Interviewer: The target is gametocyte-specific factor 1 from Drosophilinae: MADLPYGICPYDKNHRVLLMRMPGHIVKCSKNYCGPPLAICKYNATHRVLPEEMDNHLETCADQIKFNSYKISESAKNFRKEPPSCLAKDNEPVKEH

The starting minibinder is: SALWVIQNVLSVLYEAAPDIDEKLLDQLIDAGEENMGKSIKELKDALEPIIDKIVEKHPDNPRVKGAKRFFDVMFNQMMNQ

Predicted complex (target, then binder):
Amino acid sequence: MADLPYGICPYDKNHRVLLMRMPGHIVKCSKNYCGPPLAICKYNATHRVLPEEMDNHLETCADQIKFNSYKISESAKNFRKEPPSCLAKDNEPVKEH
Amino acid sequence: SALWVIQNVLSVLYEAAPDIDEKLLDQLIDAGEENMGKSIKELKDALEPIIDKIVEKHPDNPRVKGAKRFFDVMFNQMMNQ
Repeated sequence: MADLPYGICPYDKNHRVLLMRMPGHIVKCSKNYCGPPLAICKYNATHRVLPEEMDNHLETCADQIKFNSYKISESAKNFRKEPPSCLAKDNEPVKEH
Repeated sequence: SALWVIQNVLSVLYEAAPDIDEKLLDQLIDAGEENMGKSIKELKDALEPIIDKIVEKHPDNPRVKGAKRFFDVMFNQMMNQ
């Protein structure tokens, strides 16, 4: 019997949710959310923050270490964000080709 | 960690394929919770058949295939460490 952790829903601070269930909760809870749109953290998709706060969040996100560890091990990065082999230069296709 | 991997798989499935059978997603969550304290192989063996069934039901969804690939890569890495 594992000790399963809880987190706070980014859409409603009154919602304490098991982390395993957070992804499904977020989809439902976001439908009732009336605040400014939230952006999704690249290190963990259950992290939702205001777009202007994202840079600060990314600098302090505890999952950065997990992300970087598996990224070094290779193709894990493809799932989180498709790193384009030739499209990395095409992030701005008009400019960078 | 296995929890982080499973959270990201679930996030992709909920966001990319809203027509996924909720029963399958519930089964995946239940299996994850029931097996989180076990070995990585035991956890993988519990989750993989459910994920494979989801892939079979959504054969043309690239995001679902991506979640399966992420699952396979990450669990293989965890088992080899």

Designer: All structures and outcomes here are computed predictions, not measurements.

Interviewer: Could Q7A, in the binder's first helix, cost it some grip?

Designer: Yes, the predicted grip loosens. Q7 hydrogen-bonds to the target's L19 backbone and N44. Alanine's side chain cannot, which may explain why the variant has no reliable placement.

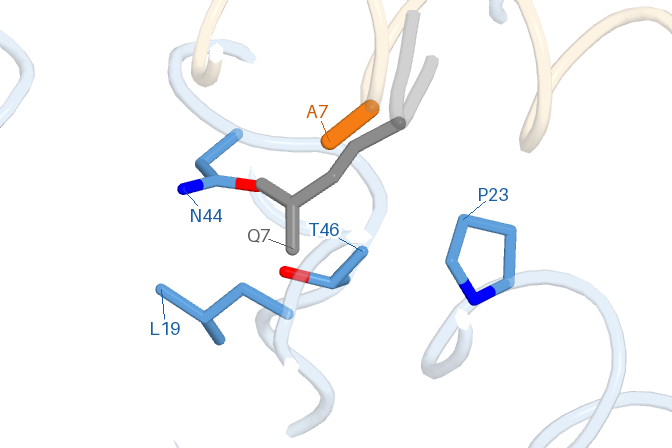
Q7A, with the old side chain gray, the new one orange, and target L19, P23, N44 and T46 blue. The close-ups each come from a single predicted structure, whose polar contacts are dashed; the discussion ignores those that don't recur across predictions.

Interviewer: True or false: L3I, in the same helix, would boost affinity.

Designer: True, predicted affinity rises, and this becomes the working design. Both side chains touch target L19 and M20. Isoleucine's branching may adjust how the helix sits: binder Q7 gains target T46, though binder W4 loses its hydrogen bond to the target's Y43 backbone.

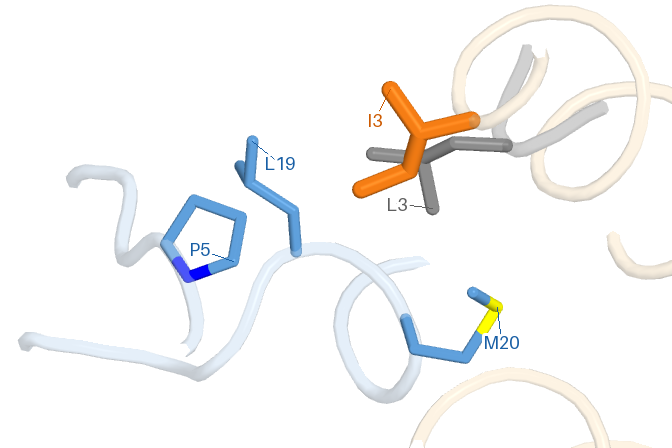
L3I with target P5, L19 and M20.

Interviewer: Judge N8Q+D26F+E33I: does binding drop?

Designer: No, predicted binding climbs, and all three carry forward. In helix 1, Q8 hydrogen-bonds to target N44 and the A45 backbone, where N8 bonded the Y43 and A45 backbones. Binder W4 regains its lost bond. In helix 2, position 26 has no lasting contact either way, while I33 gives up a salt bridge to target R21 but lies against M20 and R21. No mutation can take sole credit.

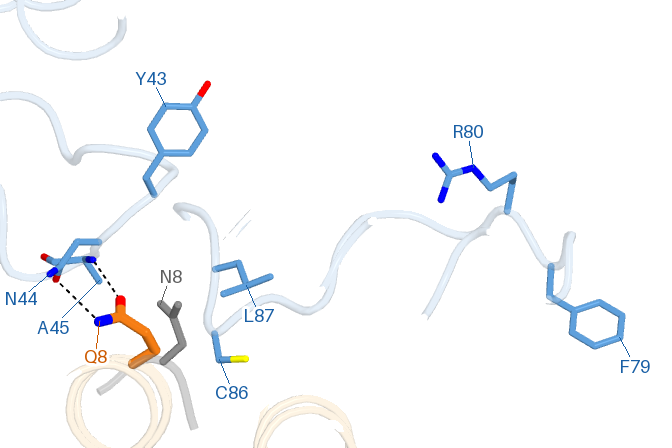
N8Q with target residues including Y43, N44 and A45.

Interviewer: Would L10Q, in helix 1, make the binder better?

Designer: Probably not; it looks worse. Glutamine keeps leucine's contact with target P23 and adds a hydrogen bond to the M20 backbone, but that may not repay burying a polar group.

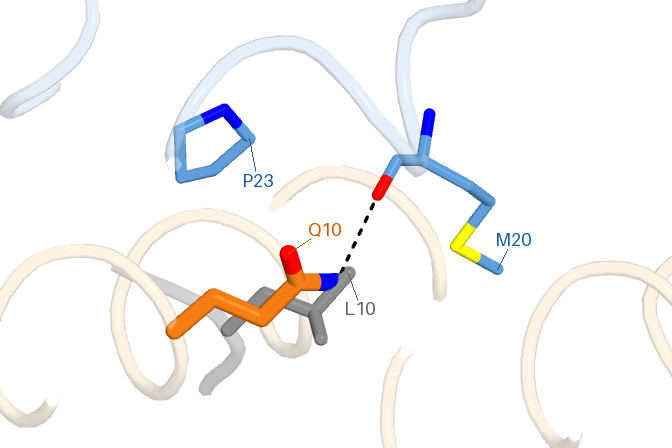
L10Q with target M20 and P23.

Interviewer: Classify the effect of Q8Y+E15R+M36Y on affinity: enhancing, neutral or detrimental?

Designer: Strongly detrimental in the prediction. Y8 loses glutamine's hydrogen bonds, R15 loses a glancing contact, and the loop residue Y36 reaches target L4 and P5. The binder shifts, and its W4 and Q7 lose contacts. Position 8 is a plausible cause, but isn't isolated.

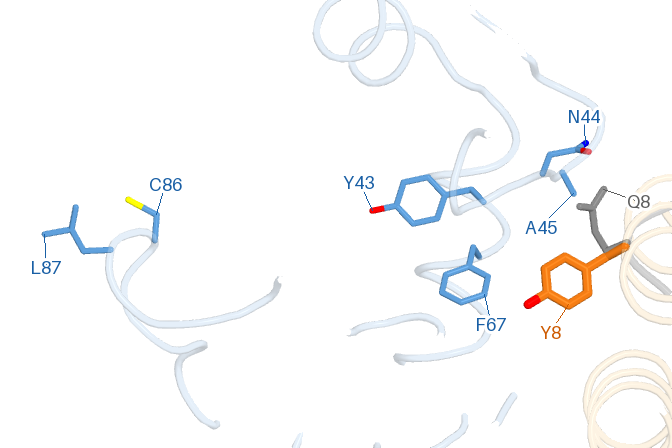
Q8Y with target residues including Y43, N44 and A45.

Interviewer: Could L10V loosen the grip?

Designer: Yes, the modelled grip loosens greatly. Valine still meets target P23, so the contacts don't explain it. Perhaps the shorter, branched side chain fills the space poorly or suits the helix less.

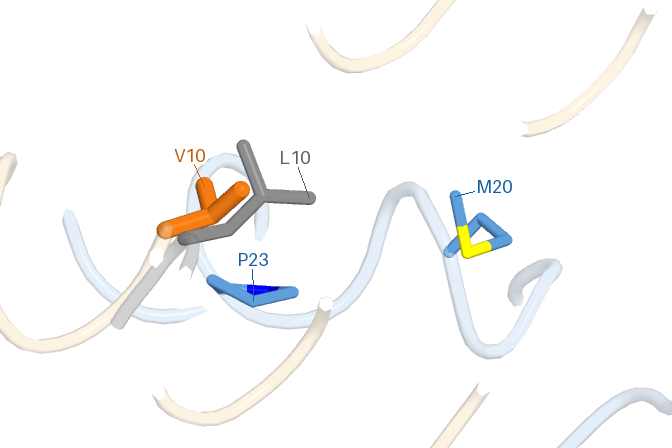
L10V with target M20 and P23.

Interviewer: True or false: M74L, in helix 4, would raise affinity.

Designer: False; predicted affinity falls sharply. The side chain moves from target Y70 to I72, the binder shifts, and its D30 and I33 lose target R21. Flexible methionine may fit the aromatic ring better.

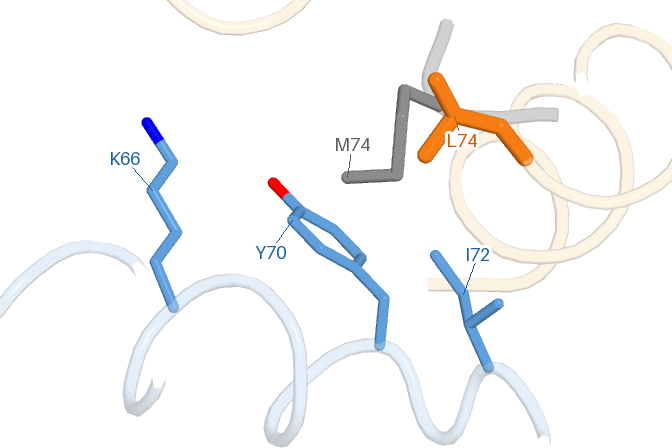
M74L with target K66, Y70 and I72.

Interviewer: Judge V73I, next door: does binding drop?

Designer: No, computed binding climbs, and I73 joins the working design. It keeps valine's contact with target Y70 and also reaches S73, suggesting the extra carbon fills available space.

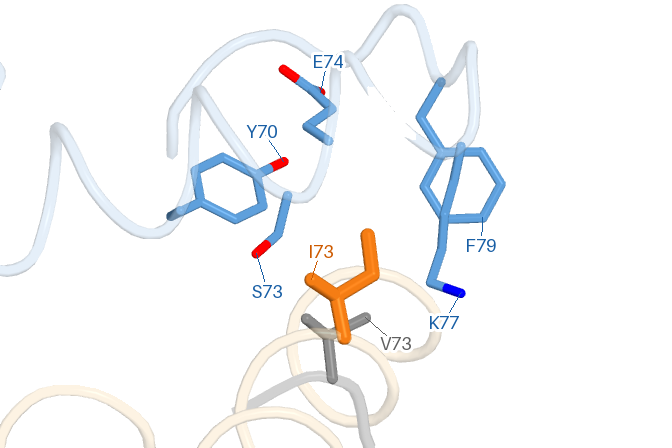
V73I with target residues including Y70 and S73.

Interviewer: Would P62K, in helix 4, improve the binder?

Designer: Probably not; it looks unchanged, so proline stays. Neither residue makes lasting contact with the target.

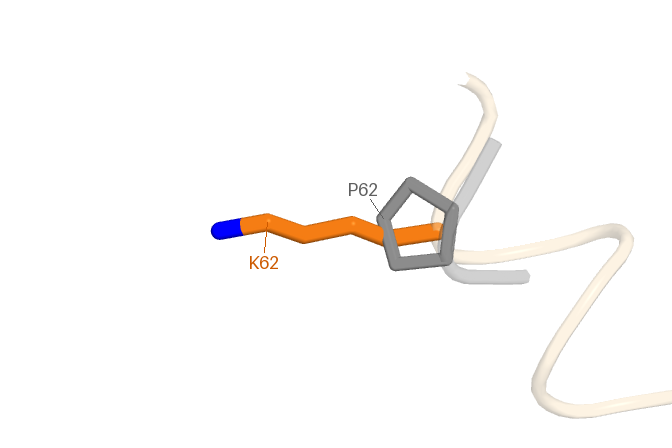
P62K, with no target residue near enough to draw.

Interviewer: Is I29A, in helix 2, enhancing, neutral or detrimental?

Designer: Neutral for predicted affinity, and it isn't kept. Isoleucine rests against target M20 and R21, which alanine only grazes. Binder F26 now reaches that arginine, possibly compensating.

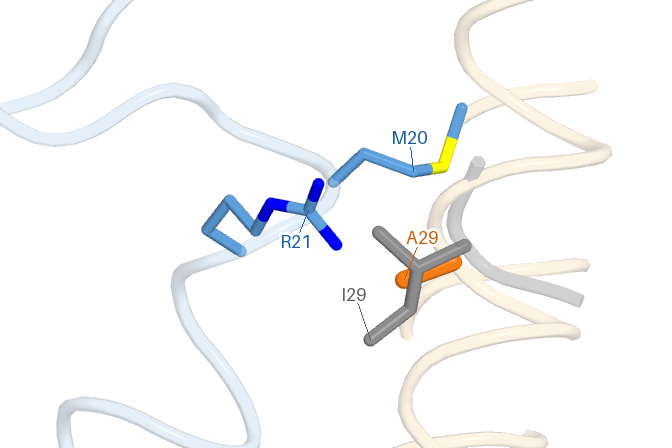
I29A with target M20 and R21.

Interviewer: Could L10Q+A17G+P62K cost some grip?

Designer: Yes, the predicted loss is large. Q10 still meets target P23, while positions 17 and 62 remain off the interface. The binder shifts: its Y14 loses target V27, and its Q77 loses hydrogen bonds to target S69 and S73. L10Q hurts alone, and a flexible loop glycine might add to that.

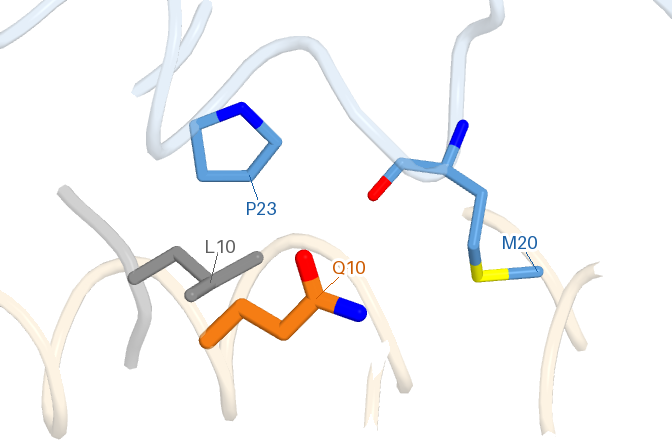
L10Q with target M20 and P23.

Interviewer: True or false: P18G would boost affinity.

Designer: False; expected affinity stays level, and the working design keeps proline. Neither residue engages the target from this loop.

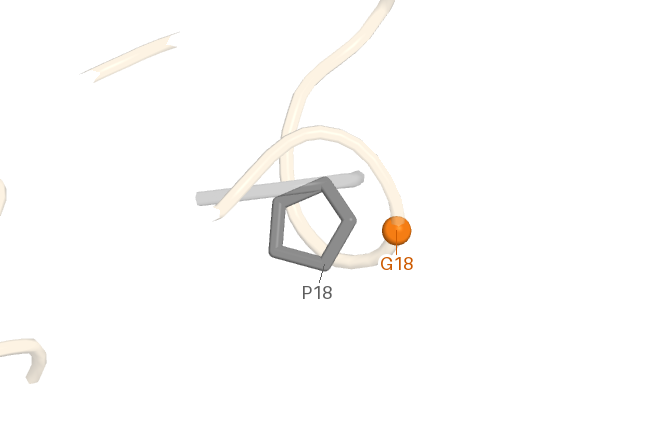
P18G, with no target residue near enough to draw.

Interviewer: Judge Q77M, in helix 4: does binding drop?

Designer: No, predicted binding holds steady, and Q77 stays. Methionine replaces hydrogen bonds to target S69 and S73 with packing against S69, apparently an even trade.

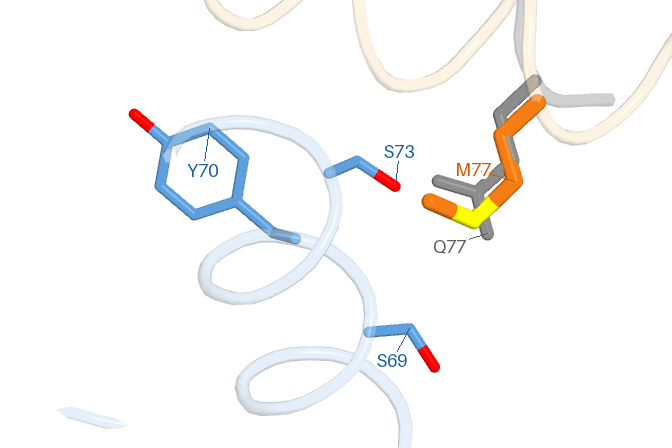
Q77M with target S69, Y70 and S73.

Interviewer: Would G32R, in helix 2, make the binder better?

Designer: Probably not; it looks far worse, with no dependable bound arrangement. Glycine just brushes target M20. Arginine may crowd that spot and bring positive charge near target R21.

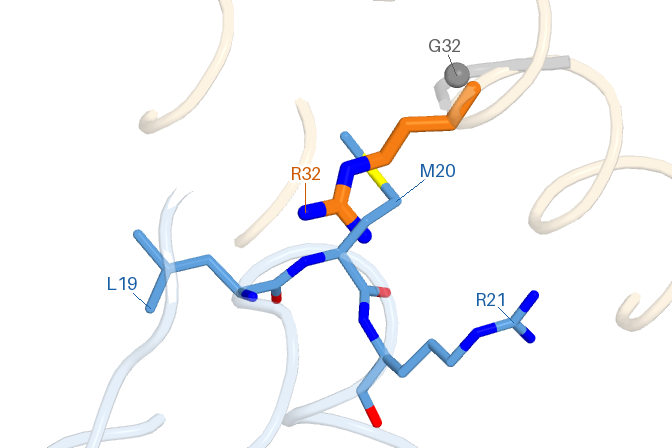
G32R laid onto the earlier design's pose, with target L19, M20 and R21.

Interviewer: How would you classify I6Q+Q7L+E15F, all in helix 1?

Designer: Strongly detrimental to predicted affinity, and the binder's placement becomes uncertain. Q6 puts a polar group where isoleucine met target M20, and L7 cannot make glutamine's hydrogen bond to the target's L19 backbone. E15 has no stable contact to lose. The first two look likelier causes, though their effects can't be separated.

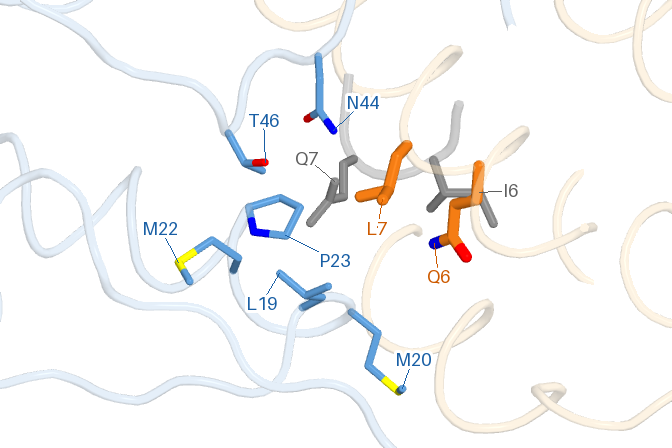
Q7L and I6Q with target residues including L19, M20, P23 and T46.

Interviewer: Could I33E+P62E+I73V weaken the grip?

Designer: No, the modelled grip stays about the same, and the working design stands. E33 restores the salt bridge to target R21 and contact with L4, E62 skims target N78, and V73 loses target S73. Since isoleucine at 73 helps alone, gains and losses may cancel.

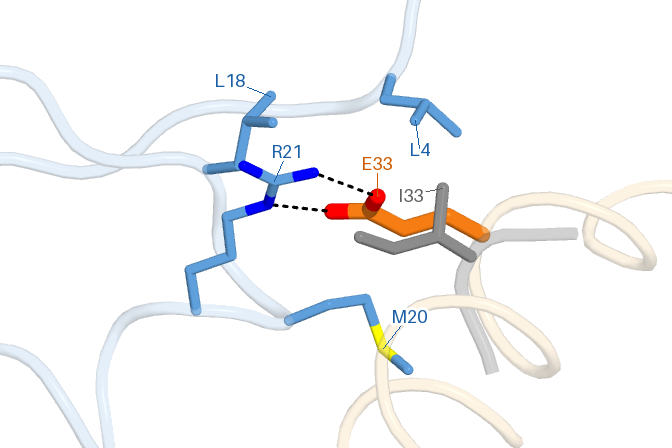
I33E with target L4, L18, M20 and R21.

Interviewer: True or false: D30E, in helix 2, would boost affinity.

Designer: False; computed affinity drops steeply. The salt bridge to target R21 survives, but the binder shifts and its I73 loses target Y70. Accommodating the longer side chain may displace the rest of the interface.

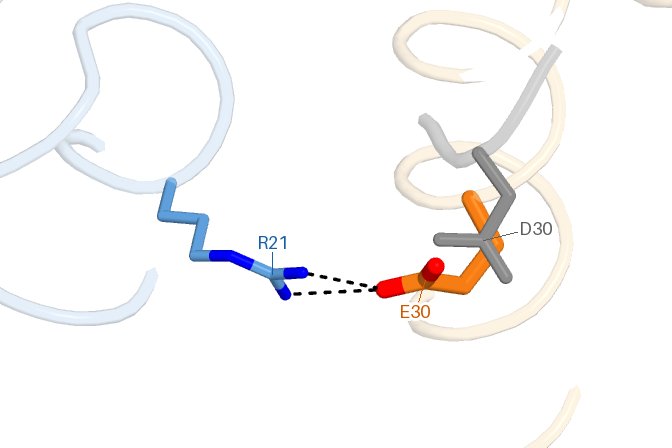
D30E with target R21.

Interviewer: Judge Q8R: does binding drop?

Designer: Yes, predicted binding drops a long way. Arginine hydrogen-bonds to the target's K42 backbone instead of N44 and A45. The binder moves, its W4 losing target N44 and its Q7 losing target P23 and T46. Arginine is probably too long here.

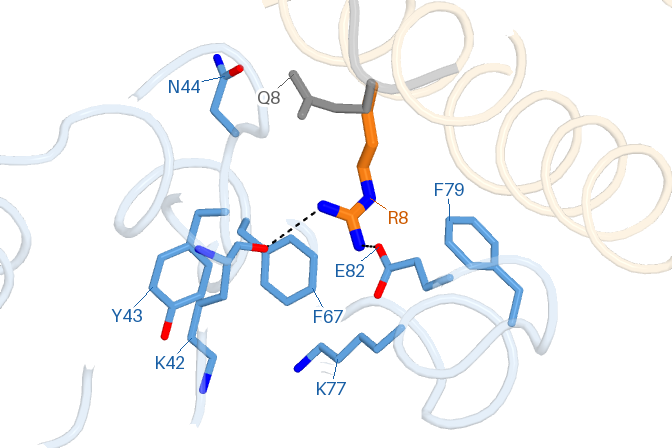
Q8R with target residues including K42, Y43 and N44.

Interviewer: Which design is best overall?

Designer: The one carrying L3I+N8Q+D26F+E33I+V73I, predicted to be far better than the start, with a confidently modelled interface: SAIWVIQQVLSVLYEAAPDIDEKLLFQLIDAGIENMGKSIKELKDALEPIIDKIVEKHPDNPRVKGAKRFFDIMFNQMMNQ

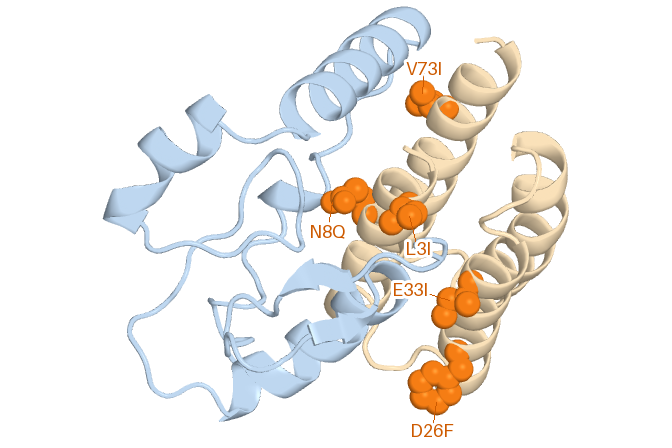
The final complex, target pale blue and binder pale orange, with side chains that differ from the start as orange spheres.

Interviewer: What does this target want from a binder?

Designer: In helix 1, the predictions favor hydrophobic I3, I6 and L10, plus aromatic Y14, along the target stretch from L19 to V27. Binder W4 lies against target N44, D63, K66 and F67, and glutamines at 7 and 8 hydrogen-bond to the target backbone.

In helix 2, they favor a short acid at 30 for target R21 and glycine at 32 beside target M20, while 29 and 33 seem more tolerant. In helix 4, they favor I73 and M74 against target Y70, with glutamine or methionine at 77.

They disfavor removing the amide at 7, a polar or shorter residue at 10, and bulky replacements at 8 or 32. Even conservative mutations such as D30E and M74L are predicted to cost heavily, so length and shape appear to matter as much as chemical class.